# Lecture notes: an antibody on a sticky patch with an acidic centre

How does a binder grip a surface that is greasy and charged at once? This site, on a bacterial DUF1824 family protein, poses that problem. Its strands offer aromatic rings, valines and two acidic side chains; the loops around them add several cysteines, a tryptophan and a stretch of small residues where little side chain is available to hold. Nonpolar groups must cover the greasy parts, while the acids need partners of their own. The binder is an antibody Fv, with one heavy and one light chain. All structures and binding verdicts here come from computer prediction; nothing was measured at the bench.

Target: MSDENRKLTDHERRLVRWMLEHGESEAVDFLPQLDLAEVTAWRCYCGCASINFQIRGKPAAPPGVHPIADFVFGHEETLSGIFVFENDGILSGLEVYGLAGDAPKSLPEPEALRPF

Starting design: VH: EVQLVESGAEVKKPGSSVKVSCMASGGTFKKTLISWVRQAPGQGLEWMGGILPNLGIANYAQKFQGRVTITADASTSTVYMELSSLRSEDTAVYYCARERIRPLHHARRDKTEVWGQGTTVTVSS VL: QSALTQPASLSGSPGQSITISCSGSSSDIGGFDYVSWYQQHPGKAPKLIIYDDSYRPSGVSDRLSGSKSGTTASLTISGLQAEDEADYYCSSESRSHGTVFGGGTKLTVL

This is the structural model for those sequences.
Amino acid sequence: MSDENRKLTDHERRLVRWMLEHGESEAVDFLPQLDLAEVTAWRCYCGCASINFQIRGKPAAPPGVHPIADFVFGHEETLSGIFVFENDGILSGLEVYGLAGDAPKSLPEPEALRPF
Amino acid sequence: EVQLVESGAEVKKPGSSVKVSCMASGGTFKKTLISWVRQAPGQGLEWMGGILPNLGIANYAQKFQGRVTITADASTSTVYMELSSLRSEDTAVYYCARERIRPLHHARRDKTEVWGQGTTVTVSS
Amino acid sequence: QSALTQPASLSGSPGQSITISCSGSSSDIGGFDYVSWYQQHPGKAPKLIIYDDSYRPSGVSDRLSGSKSGTTASLTISGLQAEDEADYYCSSESRSHGTVFGGGTKLTVL
Repeated sequence: MSDENRKLTDHERRLVRWMLEHGESEAVDFLPQLDLAEVTAWRCYCGCASINFQIRGKPAAPPGVHPIADFVFGHEETLSGIFVFENDGILSGLEVYGLAGDAPKSLPEPEALRPF
Repeated sequence: EVQLVESGAEVKKPGSSVKVSCMASGGTFKKTLISWVRQAPGQGLEWMGGILPNLGIANYAQKFQGRVTITADASTSTVYMELSSLRSEDTAVYYCARERIRPLHHARRDKTEVWGQGTTVTVSS
Repeated sequence: QSALTQPASLSGSPGQSITISCSGSSSDIGGFDYVSWYQQHPGKAPKLIIYDDSYRPSGVSDRLSGSKSGTTASLTISGLQAEDEADYYCSSESRSHGTVFGGGTKLTVL
């Protein structure tokens, strides 16, 4: 059966917008797509906070990864990476991953991010 | 093509320290992991530790904690490994290796890993 | 002493297939700990031949394949050739210990 996409939460939307505004120079060009983005039903088996997007009016993103906004957060044993990625011009997702431990199960606030 | 060039061979006395350098050419340190791996004569590979040079954050194998220090100088694209309190069993070839950090959930990217030529360190009295 | 266990030596004849095993604890080589394989000829730096359990870097022969099941990884070399004579190491990105290596396997082609 088809899975329903969901709306981004307010936290997810604020975080991704901030990242697109502070990422690589081309990242701001994806802000209009963020306004049309939904979160797909995909969930990582590890239980981390990573999400995939479906952009209304566009085909599903192809399976490539081109990071456009790329940061770190946390300290010592909680040090983590986070990035927004696109492929083929389609805003595709937000990934969190562990640099010192397990991948985070919750998203940081934008204020905790620093450049990677 | 990225290349790693390590410093030359060293002969050291027990109790002293050695500092081996690893210089990268043709690339940046952004989102890069540099690892140090050693190999004693006739023995296998042993991971010593690594560094994220862009962040200046290093981690070490438990066996070497307290004796090894790994540092980076991004302005010269060089990473250093210093091993202190040398003993005869530290006689080995010391390699640096470079890889780009890859995300786990979208890991279909081809992995490229580059190794230095190795630095022979001999510890003898 | 090595966190990952490999046979110390194996041999095979040209044209045969051979499999090198690599096993360890669930914290060192479990379902989330990706395995790599390295080939090392005498006097040379190691060369990455398998990553993420089963993928080959560009330029590595399709005669080499990797797999993992439970806490055991396997490297299979089909159609053995003289140049396959080398030392082989598995490694894992342990979430508990950083990178760990197997003790190595000397492969002889007779």

Residues are numbered sequentially along each chain. In the starting model, heavy K31 forms a salt bridge with target D70, and heavy L55 lies against V72 and F116. Heavy H105 and H106 cluster around target E95, H106 also bonding to N52. Heavy P103 covers F83. On the light chain, F32 meets Y45 and R95 pairs with D102. Each step below modifies the current lead, which changes only when a step improves on it.

1. The mutation is heavy N54→V. Predicted binding is reduced, so the starting design stays the current lead. N54, in CDR-H2, uses its side chain to hydrogen-bond the backbone of target F116. V54 cannot be placed reliably in the model. A likely reason is polarity: valine's side chain cannot form a hydrogen bond, so that link has no replacement.

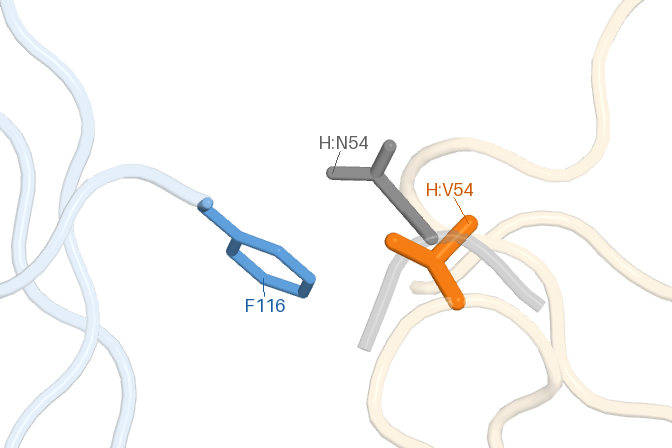
Heavy N54→V beside target F116, with the old side chain in gray, the new one in orange and the target in blue. Each close-up shows one of several predicted models, with close polar atoms joined by dashes; the text counts only contacts that most of the models share.

2. The mutation is heavy L104→P, in CDR-H3. The new version is expected to be a stronger binder and becomes the current lead. L104 reaches target E95 through a hydrogen bond from its own backbone. P104 gives that up and lies against Y97 instead. The inference is that a compact nonpolar ring on an aromatic neighbour is worth more here than the lost backbone bond.

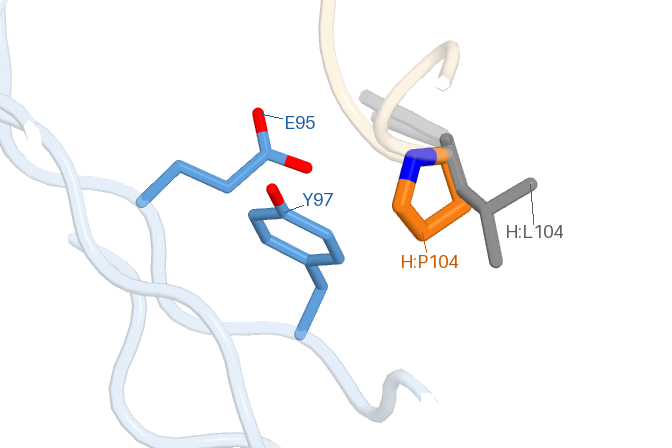
Heavy L104→P, shown with target E95 and Y97.

3. The mutation is light S94→K, in CDR-L3. Predicted affinity rises, and K94 is carried forward. Yet neither serine nor lysine has a lasting contact with the target. The differences appear nearby: the light S96 side chain now hydrogen-bonds the backbone of target G98 and S96 sits against L99, while light H97 touches G101. The contacts do not show how residue 94 would cause this, so the gain remains unexplained.

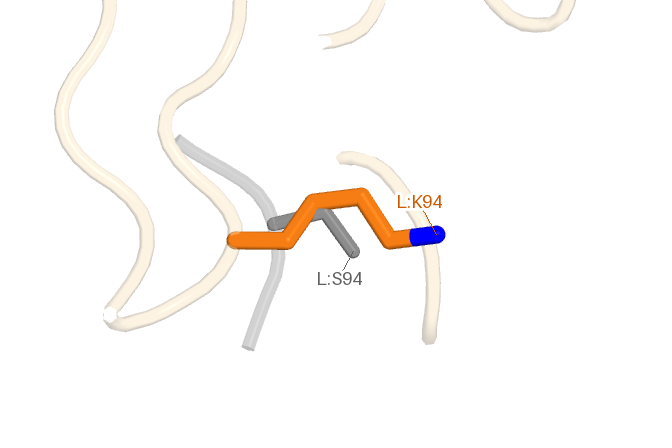
Light S94→K, with the old binder laid onto the new pose and no target residue close enough to be drawn.

4. Four mutations arrive together: heavy N54→L and H105→W, with light Y34→L and S96→T. There is a large predicted loss, and the current lead stays as it was. Before the change, N54 grazes F116 and Y34 grazes Y45. H105 covers W42, C44, C48 and E95 and makes a backbone hydrogen bond to E95, while S96 holds the G98 backbone and contacts L99, A100 and G101. None of the four replacements settles into a reliable position. Tryptophan's bulk may be part of the trouble, but the step cannot separate the four.

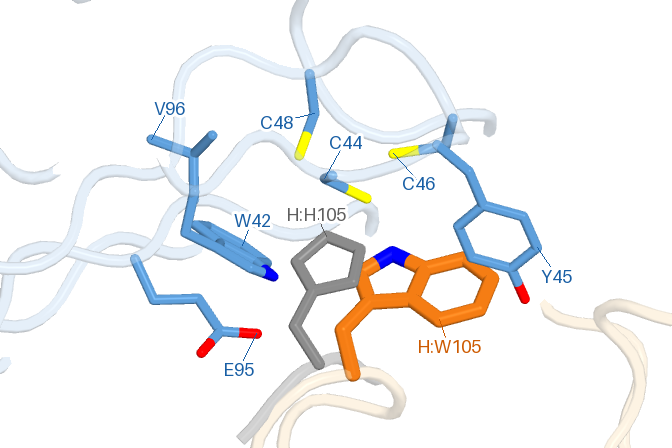
Heavy H105→W, shown with target W42, C44, Y45, C46, C48, E95 and V96.

5. The mutation is heavy H106→Q. The variant is predicted to bind far more weakly, and H106 is kept. The histidine lies against W42, N52, F85 and E95, hydrogen-bonds N52 and E95, and adds a backbone bond to E95. Q106 keeps the N52 bond and touches V65 and F85, but has no listed contact with E95. Heavy H105 gains a hydrogen bond to E95, evidently not enough to compensate. Histidine is aromatic and can carry positive charge, which plausibly suits a site where rings surround an acid; glutamine offers neither.

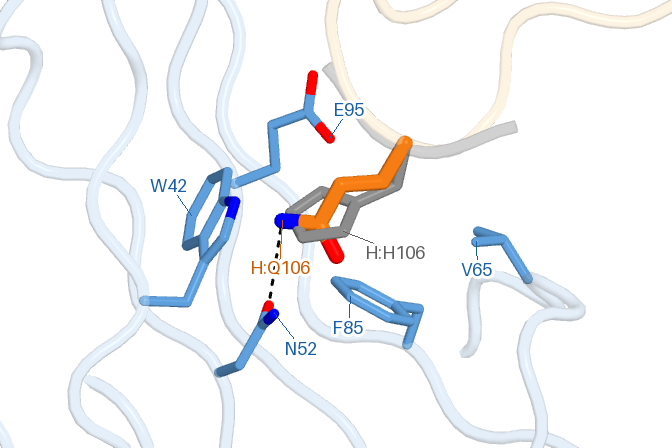
Heavy H106→Q, shown with target W42, N52, V65, F85 and E95.

6. Heavy P103→N and A107→P are made together. Predicted affinity falls sharply, leaving the current lead in place. P103 rests on F83 and Y97; N103 still does, and meets E95 too. A107 touches V65, whereas P107 has no lasting contact. Heavy H105 loses W42 and its backbone bond to E95, and light S96 loses its bond to the G98 backbone. A regained salt bridge between heavy K30 and E24 does not offset this. Polar asparagine may suit the two rings less well than proline, though A107→P could equally be responsible.

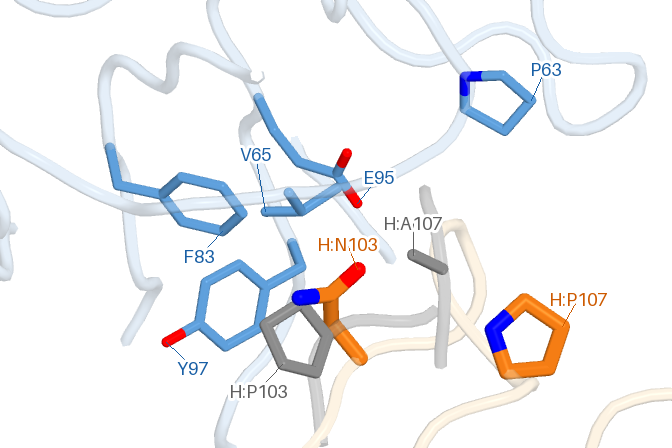
Heavy P103→N and A107→P, shown with target P63, V65, F83, E95 and Y97.

7. Four mutations come at once: heavy L52→I and I57→S, with light Y55→K and H97→I. The combination is predicted to bind more tightly, and all four enter the current lead. I52 keeps L99 and adds F116. S57 only brushes L79, which I57 had covered, and residue 55 has no lasting contact either way. H97 had touched G101 and hydrogen-bonded D102; I97 instead lies on L99 and shares a backbone-to-backbone hydrogen bond with it. Nonpolar isoleucine plausibly suits L99, but the credit cannot be divided among the four.

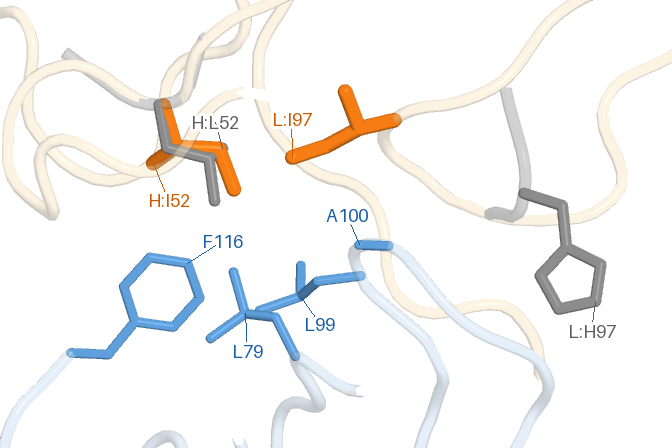
Light H97→I and heavy L52→I, with the old binder laid onto the new pose, near target L79, L99, A100 and F116.

8. Heavy H106→Q returns, now in the changed background. Again it is expected to be a weaker binder, though the drop is less severe than in step 5, and H106 stays. Q106 still lies against V65, F85 and E95, but it loses W42 and every hydrogen bond the histidine made to N52 and E95. Heavy I101 also leaves Y97. The same inference holds: glutamine fills some of the space without replacing histidine's ring or its possible charge.

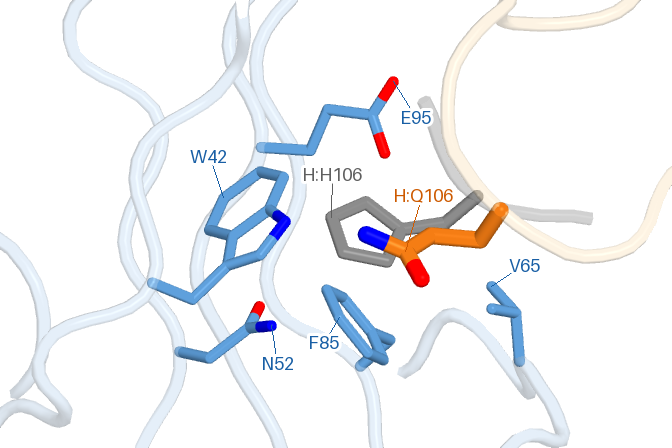
Heavy H106→Q in the newer background, shown with target W42, N52, V65, F85 and E95.

9. The mutation is heavy P103→F. Predicted binding is reduced, and P103 remains. Locally the phenylalanine looks generous, keeping F83 and Y97 and adding P67. Elsewhere, heavy I52 loses L99, heavy I101 loses Y97, and light R95 loses its salt bridge with D102. One reading is that the larger ring gains its own contacts at the expense of the surrounding fit.

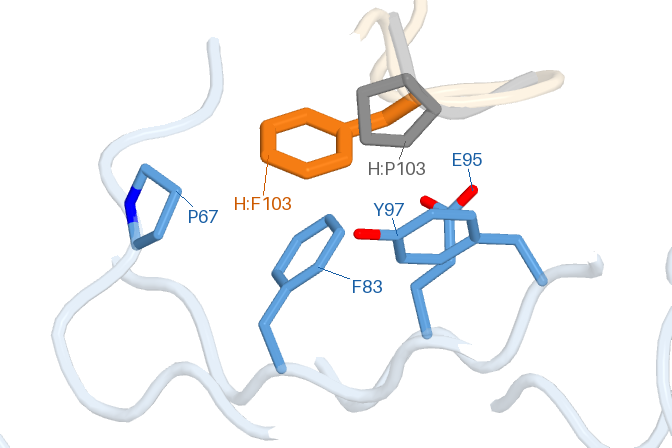
Heavy P103→F, shown with target P67, F83, E95 and Y97.

10. Heavy P103→D and P104→S are paired. The result is a large predicted loss, and both prolines stay. D103 still touches F83 and Y97, while S104 trades Y97 for a hydrogen bond to E95. Heavy N54 gains contact with F116, but I101 leaves Y97 and H106 loses V65 and its backbone bond to E95. Placing a negative charge near acidic E95 is a plausible handicap, although the serine's share is unknown.

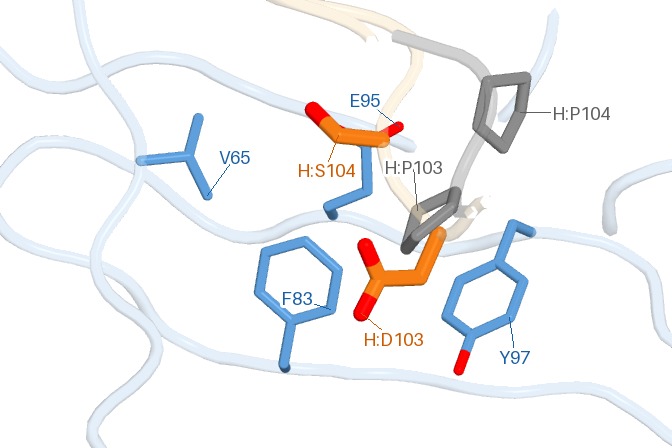
Heavy P103→D and P104→S, shown with target V65, F83, E95 and Y97.

11. The mutation is light K94→S, which reverses step 3. Predicted binding is unchanged, so the current lead keeps K94. Neither side chain has a lasting contact with the target, which fits the lack of effect. Whatever lysine contributed in the earlier background is not evident in this one.

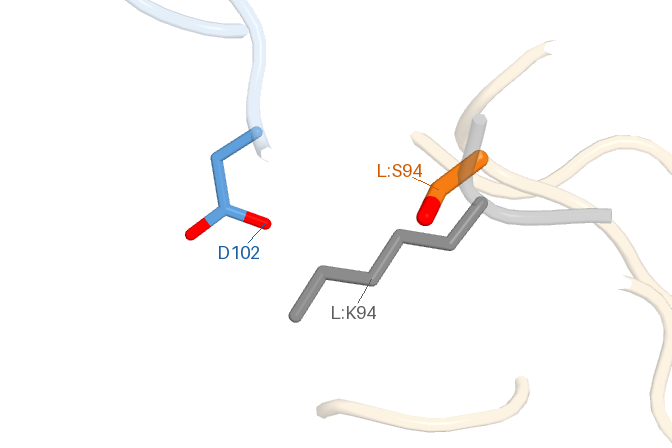
Light K94→S, shown with target D102.

12. Heavy H105→W and A107→P are combined. The pair is predicted to bind far more weakly, and neither is kept. W105 touches C44 and Y45 but loses W42, C48, E95 and the backbone bond to E95. P107 still meets V65, as A107 did. N54 regains its bond to the F116 backbone, while light F32 loses C46, R95 loses D102 and S96 loses its backbone pairing with L99. Tryptophan is probably too large for histidine's place, but the proline is not cleared.

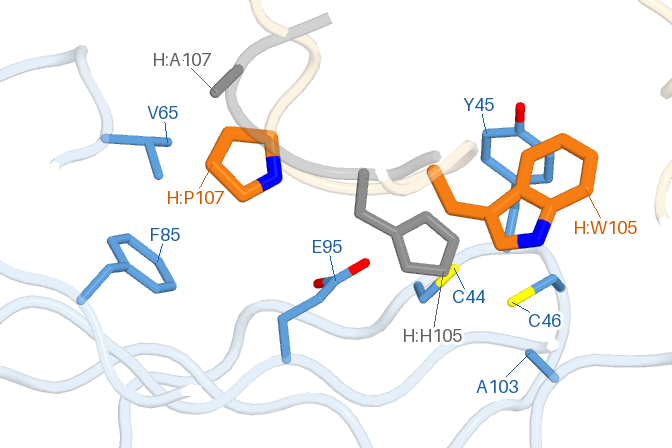
Heavy H105→W and A107→P, shown with target C44, Y45, C46, V65, F85, E95 and A103.

13. Heavy P104→S comes with light G31→S. Predicted affinity falls, and the current lead is retained. P104 covers Y97; S104 merely grazes E95. Light residue 31 grazes Y45 before and after. Heavy H106 loses its backbone bond to E95, and light R95 loses its contacts with A100. Small, polar serine offers Y97 less nonpolar surface than proline, a likely reason, though the two mutations are not separated.

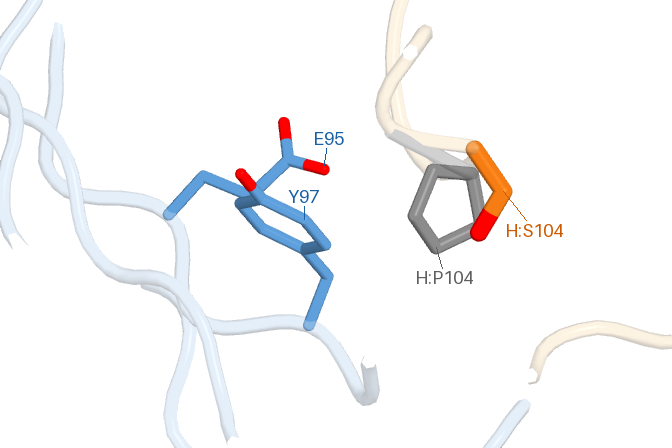
Heavy P104→S, shown with target E95 and Y97.

14. Light R95→A and G98→N are made together. This is a predicted gain, and both become part of the current lead. R95 had a salt bridge with D102, a bond to the A100 backbone, and contact with L99, A100 and G101. A95 keeps only A100 and G101, while N98 grazes A100. Meanwhile the heavy H105 side chain bonds the V96 backbone and H105 meets Y97, and light I97 reaches A100. Perhaps a small side chain suits this small-residue loop better, but N98 may also contribute.

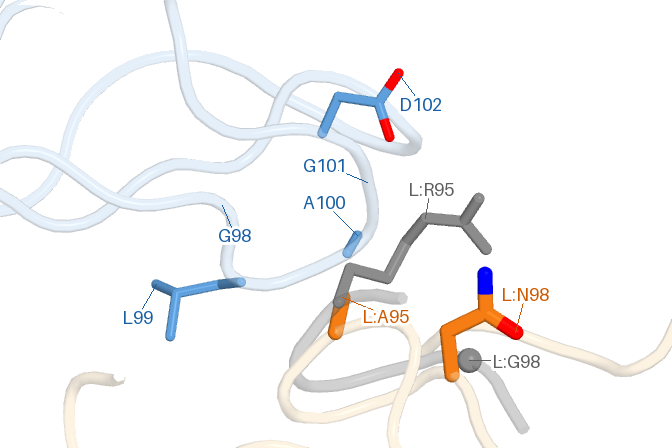
Light R95→A and G98→N, shown with target G98, L99, A100, G101 and D102.

15. Four mutations are tried: heavy N54→G and P104→L, with light A95→M and S96→G. Predicted binding is greatly reduced, and none is adopted. G54 has no lasting contact. L104 recovers the backbone bond to E95 but gives up Y97. M95 shifts to D102 and A103, and G96 loses the backbone pairing with L99. Heavy H105 also loses V96 and Y97. Several useful contacts vanish together, so no single mutation can be blamed.

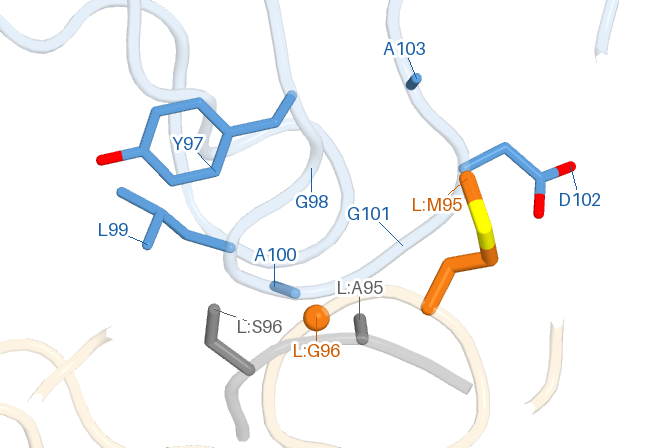
Light A95→M and S96→G, shown with target Y97, G98, L99, A100, G101, D102 and A103.

The best design overall is the one from step 14, with a large predicted gain over the start.

Final design: VH: EVQLVESGAEVKKPGSSVKVSCMASGGTFKKTLISWVRQAPGQGLEWMGGIIPNLGSANYAQKFQGRVTITADASTSTVYMELSSLRSEDTAVYYCARERIRPPHHARRDKTEVWGQGTTVTVSS VL: QSALTQPASLSGSPGQSITISCSGSSSDIGGFDYVSWYQQHPGKAPKLIIYDDSKRPSGVSDRLSGSKSGTTASLTISGLQAEDEADYYCSSEKASINTVFGGGTKLTVL

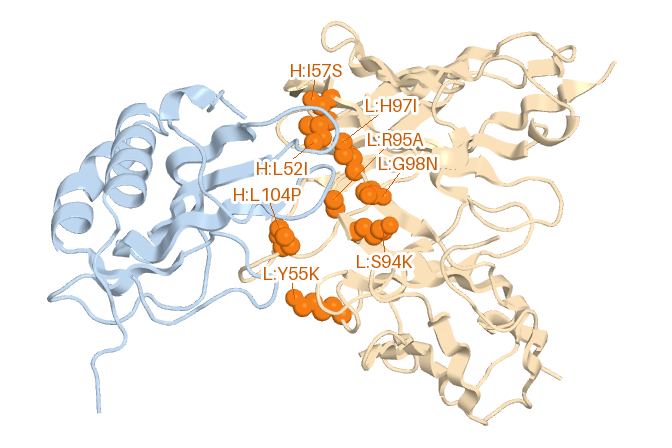
The whole final complex, with the target in pale blue, the binder in pale orange and the side chains that differ from the start as orange spheres.

What, then, does this target want from a binder? The predictions favor a heavy-chain centre built around E95. H106 has the clearest support: glutamine alone is worse in two backgrounds, so keep a side chain that is aromatic and can hydrogen-bond. H105 also appears valuable, and tryptophan there is best avoided, though it was only tried in company.

Beside them, F83 and Y97 favor compact, nonpolar prolines at heavy 103 and 104. Phenylalanine alone at 103 is worse; asparagine and aspartate also fare badly, but in combinations. At 104, proline beats leucine in a direct comparison, and serine does poorly in two pairings. At the edge, heavy N54 is preferable to valine, while K31 facing D70 and L55 on V72 and F116 are sensible to keep, though untested.

Along the L99 to G101 loop, the predictions favor modest light-chain side chains: A95, S96 and I97, with the reservation that all their evidence comes from combined mutations. Light 94 matters little in the later background. The broader lesson is to match acid with a suitable polar partner, cover rings with compact nonpolar groups, and distrust a bulky residue that wins contacts locally while its neighbours lose theirs.